Q: The target is a bacterial nitrogenase-associated protein: MANVIFYEKPGCINNTKQKALLLEAGHQVDARSLLTTPWTPETLRPFFGCLPVAQWFNPTAPRVKSGEILPSELDEETALALMIAEPILIRRPLIQVDDIFKVGFDRENIKMWIGLNSAETTSQDLETCPRTM

The starting binder is a nanobody, numbered sequentially rather than by an antibody scheme: EVQLVESGGGLVQPGGSLTLSCAASGFTSSSTFSAWYRQAPGKKRELVAAITNYGNTGYMDSVKGRFTISRDNAKNSVYLQMNSLRAEDTAVYYCARSRLGGRNKGSWGQGTLVTVSS

Here is the predicted structure of the unmutated complex.
Amino acid sequence: MANVIFYEKPGCINNTKQKALLLEAGHQVDARSLLTTPWTPETLRPFFGCLPVAQWFNPTAPRVKSGEILPSELDEETALALMIAEPILIRRPLIQVDDIFKVGFDRENIKMWIGLNSAETTSQDLETCPRTM
Amino acid sequence: EVQLVESGGGLVQPGGSLTLSCAASGFTSSSTFSAWYRQAPGKKRELVAAITNYGNTGYMDSVKGRFTISRDNAKNSVYLQMNSLRAEDTAVYYCARSRLGGRNKGSWGQGTLVTVSS
């Protein structure tokens, strides 16, 4: 059981599923909004570890998907500054347990790190909506 | 790459104000990112403020509420309005500008010195 600080985009379906996996495994989850956290380069940088800069970015962000922002062409200093101005660009989730910082949610990596159950707490049909919303 | 010229630094008393300017020359993309950094003697360079081409801004905590970054696309310029200056704001201020899909290395001006002293 770990005390997990989980930086998310509130309302993101994938982040909600990821938190549920952590809770089912018996962890305590302190969910925080990635978009409103007062990031600095110093507080943000540890989450990325040894990953290349291209892997720090949210690939689904509109400006990344469109090719307006090319993460592979950015240096570390510029990438951090850009993310502070536009936090939606930050790859999600950011996860902290004690003094260990990680980005993204790889189930095998999280399982090996702090533990996960093999089964989810809910078996949900992916989605059936009676109206378009 | 564009050439960047910073101006507006000087000697000012605590509580005073300065406006820094960063003018770019040469071709620039509409998808540009701009930032101000500063470096005090014996310290590493740190981000002060940043602005995207869409107007999103970010500031280091110690300058929030005192500094305002802005841009004027028609003049291809970026500004840093610095109010309520303190001694710890003393540094050489550097403008950085990069294409969002391009390299940023070597795209710094020579800097403009801001000294806050009574």

Where do they meet?

A: On a patch of target helices and loops. The binder's framework pairs Arg45 with target Glu77, CDR1 covers target Thr78, Ala81 and Leu82, CDR2 meets target Arg63 and Glu68, and CDR3 lies along target Ile69 and Leu70. All structures and binding outcomes here are predictions, with no measurements behind them.

Q: Take that as the template. Gly58 in CDR2 grazes target Ile84 and Ala85. Should G58L bind worse?

A: Yes, far worse by prediction, with no reliable pose. There is probably too little room for leucine.

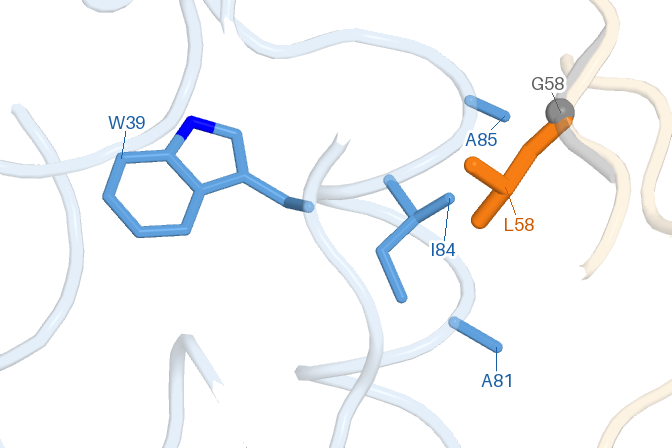
G58L is laid onto the template's pose near target Ile84 and Ala85, with the old residue gray, the new orange and the target blue. Only one of the repeated predictions is pictured each time, with dashes for its possible hydrogen bonds; only those that persist from model to model count as bonds in the text.

Q: Asn53 in CDR2 hydrogen-bonds to target Arg63 and Glu68. Is N53Q worth synthesizing for tighter binding?

A: No, it is expected to bind far worse, and its placement is uncertain. Glutamine keeps the amide, but its extra length may misalign those bonds.

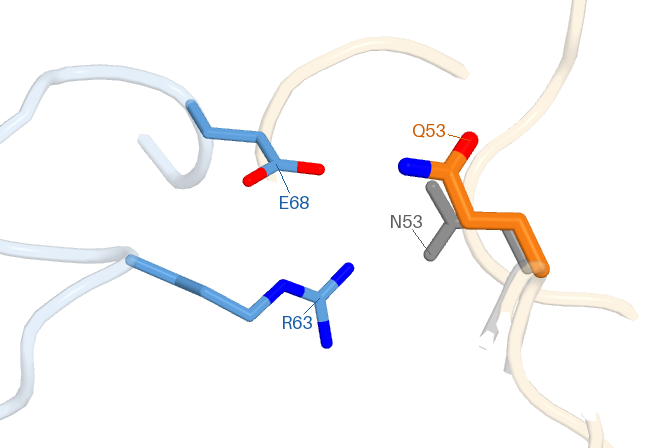
N53Q is overlaid on the template's pose beside target Arg63 and Glu68.

Q: Tyr54 in CDR2 rests against the same pair and hydrogen-bonds to target Glu68. Would Y54L be a gain or a loss?

A: A predicted gain, so this design becomes the template. Leucine keeps only the contact with target Arg63, so the contacts don't explain the improvement.

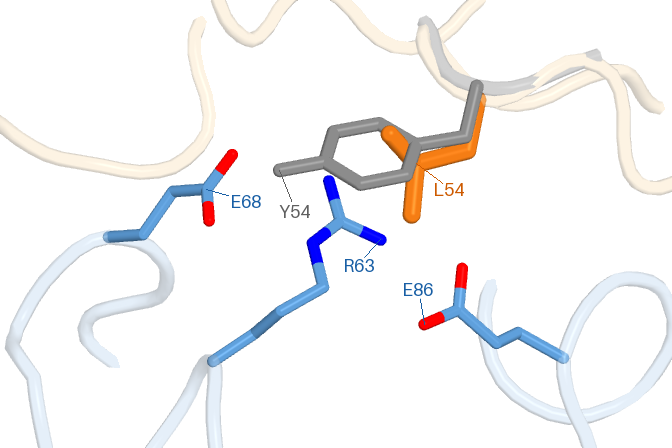
Y54L is shown with target Arg63, Glu68 and Glu86.

Q: Phe33 in CDR1 covers target Thr78, Ala81 and Leu82. Is F33H tighter or looser?

A: Much looser in the model, with no dependable pose. Polar histidine probably suits this largely nonpolar patch poorly.

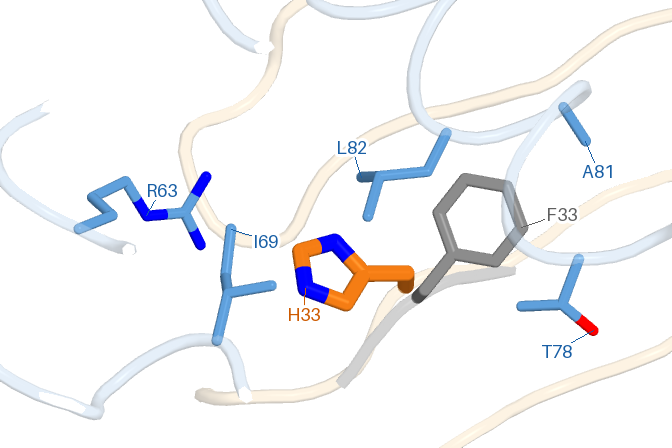
F33H is overlaid on the template's pose near target Thr78, Ala81 and Leu82.

Q: Binder Ser31 skims target Glu68, Phe33 covers that patch, and Leu54 meets target Arg63. Up, down or flat after S31K, F33L and L54Y together?

A: Up, by prediction, and all three enter the template. Lys31 lies against target Glu68, Leu33 against target Ala81 and Leu82, and Tyr54 against target Arg63 and Glu68. Charge attraction or a better nonpolar fit could help, but this design alone cannot separate them.

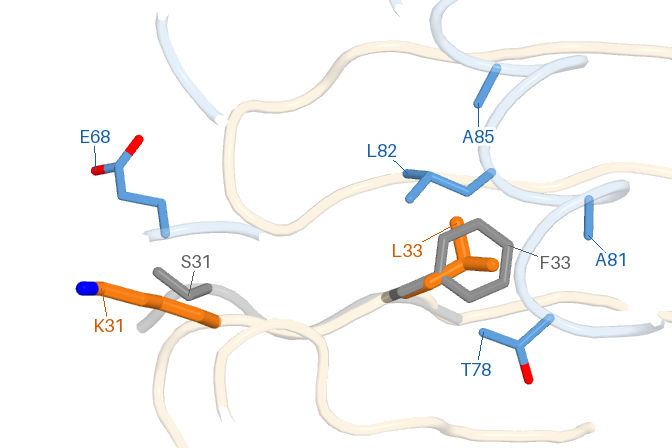
F33L and S31K are shown with target Glu68, Ala81 and Leu82.

Q: Ala50 in CDR2 lightly touches target Ala81 and Ala85. Should A50F bind worse than the template?

A: Yes, it is predicted to be far worse, and no convincing pose emerges. The gap probably cannot hold a ring.

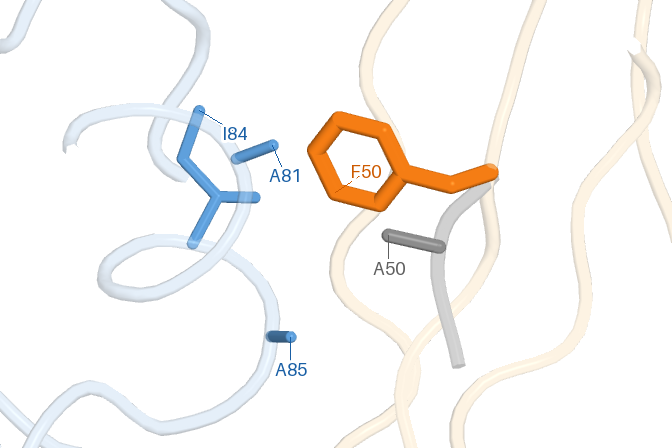
A50F is shown with target Ala81, Ile84 and Ala85.

Q: Binder Tyr54 meets target Arg63 and Glu68. In CDR3, Ser98 hydrogen-bonds to target Thr78, and Gly106 has no lasting contact. Is a design with Y54L, S98L and G106A worth making?

A: No, computed binding is far worse. Leu54 keeps only target Arg63, Leu98 touches target Thr78 without the hydrogen bond, and binder Gly101 loses its backbone bond to target Glu68. New bonds to target Glu86 and Glu73 apparently don't compensate.

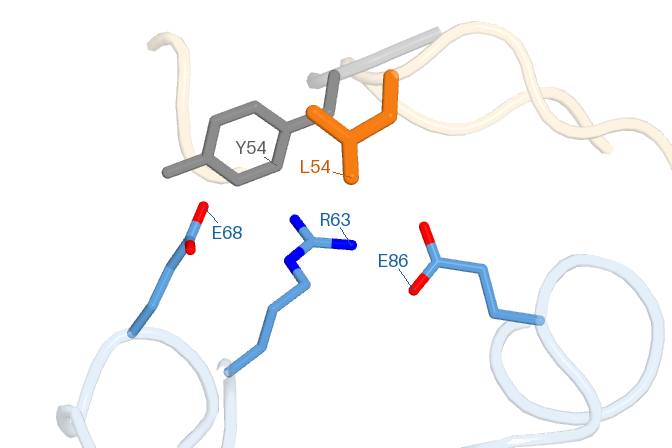
Y54L is shown beside target Arg63, Glu68 and Glu86.

Q: Binder Lys31 and Tyr54 both touch target Glu68, and Asn56 in CDR2 touches target Glu86. Would K31Y, Y54H and N56H together be a gain or a loss?

A: A large predicted loss. His54 and His56 hydrogen-bond to target Glu68 and Glu86 respectively, but Tyr31 has no stable contact, and binder Leu100 and Gly101 lose their backbone bonds to the target. A displaced CDR3 may outweigh the new bonds.

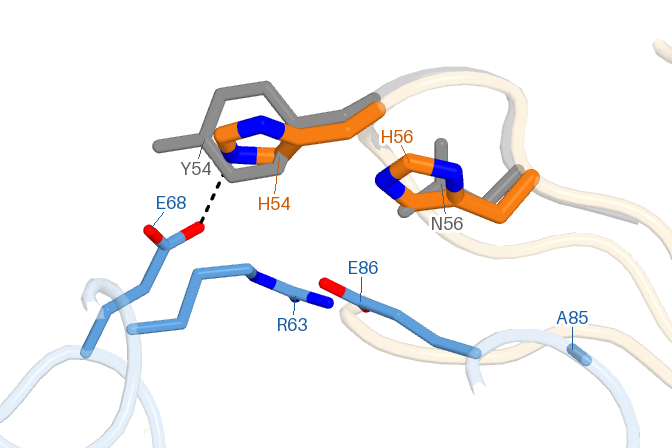
Y54H and N56H are shown with target Arg63, Glu68 and Glu86.

Q: Thr52 in CDR2 brushes target Leu82, Ala85 and Glu86. Is T52W tighter or looser?

A: Far looser, as modelled, with no trustworthy pose. Tryptophan probably crowds the target helix.

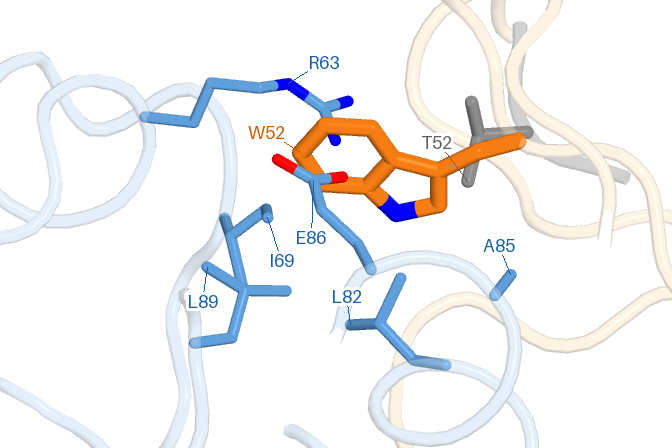
T52W is overlaid on the template's pose near target Leu82, Ala85 and Glu86.

Q: In CDR3, Ser98 bonds to target Thr78, Leu100 sits against target Ile69 and Leu82, and Gly102 grazes target Leu70 and Glu73. Up, down or flat after S98L, L100F and G102L?

A: Down, by prediction. Phe100 keeps leucine's contacts and adds target Glu68, while Leu102 only skims target Glu73. Binder positions 98 and 101 lose their hydrogen bonds, which may account for the drop.

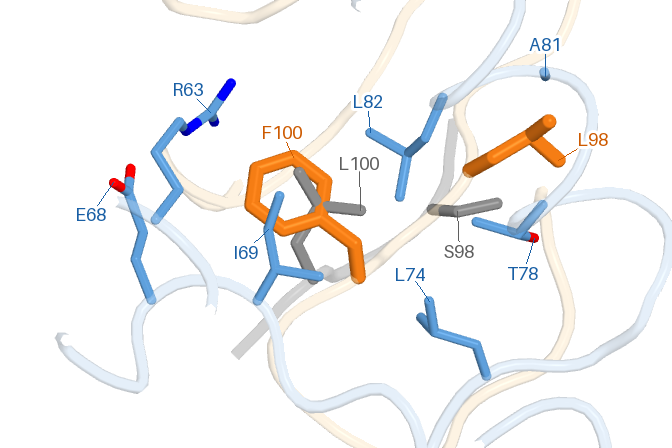
L100F and S98L are shown with target Ile69, Thr78 and Leu82.

Q: Binder Lys31 leans on target Glu68. Should K31S bind worse?

A: No, it is expected to bind about the same, and the template keeps lysine. Serine hydrogen-bonds to the backbone of target Glu68, so the charge seems dispensable. This design differs from the start only by F33L, which points to Leu33 as the source of the earlier gain.

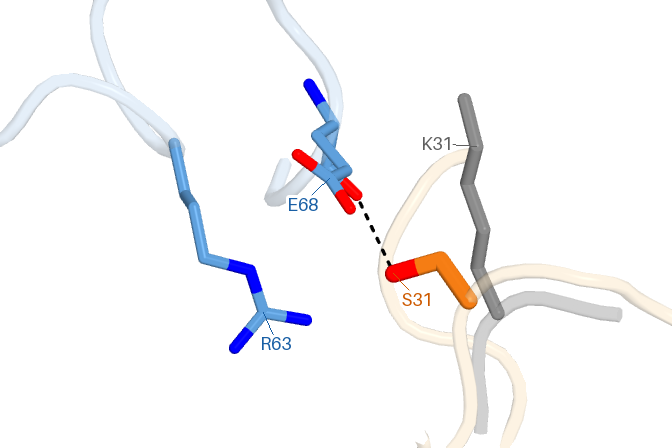
K31S is shown with target Arg63 and Glu68.

Q: Binder Tyr54 contacts target Arg63 and Glu68. On this template, is Y54L alone worth synthesizing?

A: Probably not; predicted binding is about unchanged, so tyrosine stays. Leucine keeps target Arg63, with small contact shifts elsewhere. Its earlier benefit seems to depend on context, and the loss when it accompanies S98L and G106A probably comes from one or both of those.

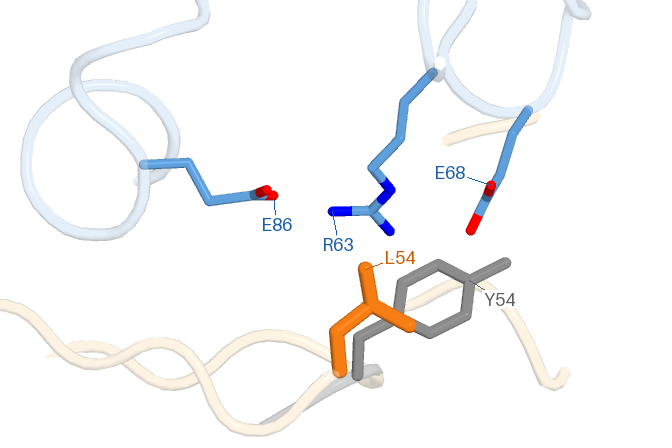
Y54L is shown near target Arg63, Glu68 and Glu86.

Q: Gly101 in CDR3 bonds backbone to backbone with target Glu68. Is G101F a gain or a loss?

A: A large loss in the model. Phenylalanine reaches target Leu70, but the backbone bond disappears. Glycine may permit a loop shape that the bond needs.

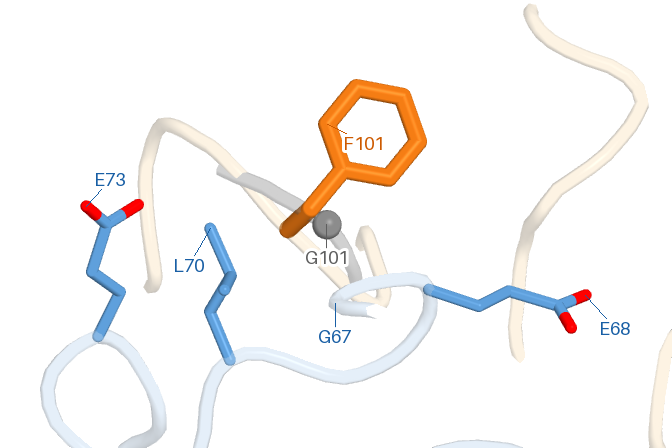
G101F is shown with target Gly67, Glu68 and Leu70.

Q: Binder Leu33 covers target Ala81 and Leu82, Ser98 bonds to target Thr78, and Lys105 in CDR3 has no consistent contact. Is a design with L33F, S98L and K105R tighter or looser?

A: Looser, by prediction. Phe33 adds target Thr78, Leu98 makes only glancing contact, and Arg105 stays unengaged. Binder Gly102 gains a bond to target Glu73, but Lys31 and Gly101 let go of target Glu68. Giving up Leu33 and the serine hydroxyl could both contribute.

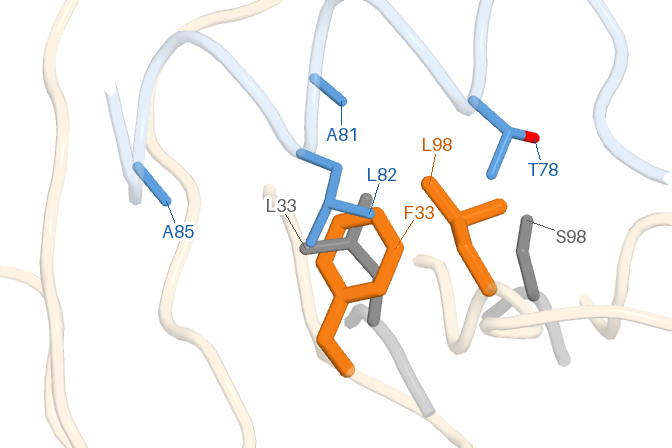
L33F and S98L are shown with target Thr78, Ala81 and Leu82.

Q: Tyr59 in CDR2 only just reaches target Ile84. Up, down or flat after Y59L?

A: Up, as computed, and it becomes the template. Leu59 makes no persistent contact with the target, so its contacts don't explain the gain.

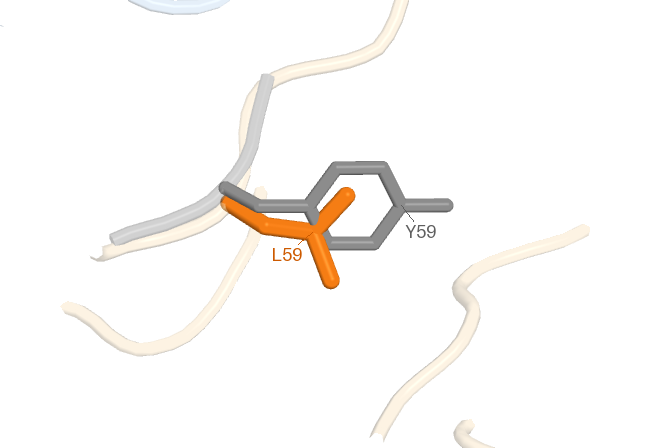
Y59L is shown with no target residue near enough to draw.

Q: Which design is best overall?

A: The one carrying S31K, F33L and Y59L, which has a confidently modelled interface and is predicted to bind far better than the start: EVQLVESGGGLVQPGGSLTLSCAASGFTSSKTLSAWYRQAPGKKRELVAAITNYGNTGLMDSVKGRFTISRDNAKNSVYLQMNSLRAEDTAVYYCARSRLGGRNKGSWGQGTLVTVSS

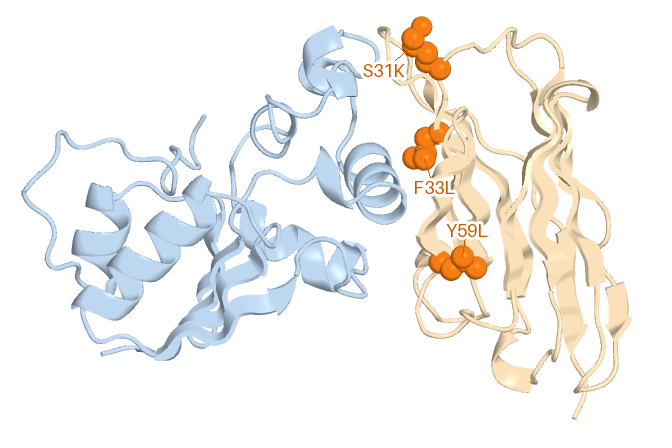
The whole complex shows the target in pale blue and the binder in pale orange, with the S31K, F33L and Y59L side chains as orange spheres.

Q: What does this target want from a binder?

A: The predictions favor a nonpolar center, with binder Leu33, Leu47 and Leu100 covering target Ala81, Leu82, Pro41 and Ile69. At binder position 33, leucine appears better than phenylalanine, and histidine far worse. In the framework, Tyr37, Arg45 and Trp108 surround target Glu77, with arginine supplying the salt bridge, while Met60 meets target Thr40, Pro41 and Ile84.

They also favor keeping binder Asn53, Ser98 and Gly101, along with Leu100's backbone bond to target Leu70. The case for Ser98 rests only on combined replacements, and Gly101's bond, though lost in several poorer designs, is not among the best design's main contacts.

There is more latitude at binder position 31, which takes serine or lysine, and at 54, which takes tyrosine or leucine; at 59, leucine is favored over tyrosine. The predictions argue against bulky replacements at binder positions 50, 52, 58 and 101, where small residues probably let the two surfaces sit close together.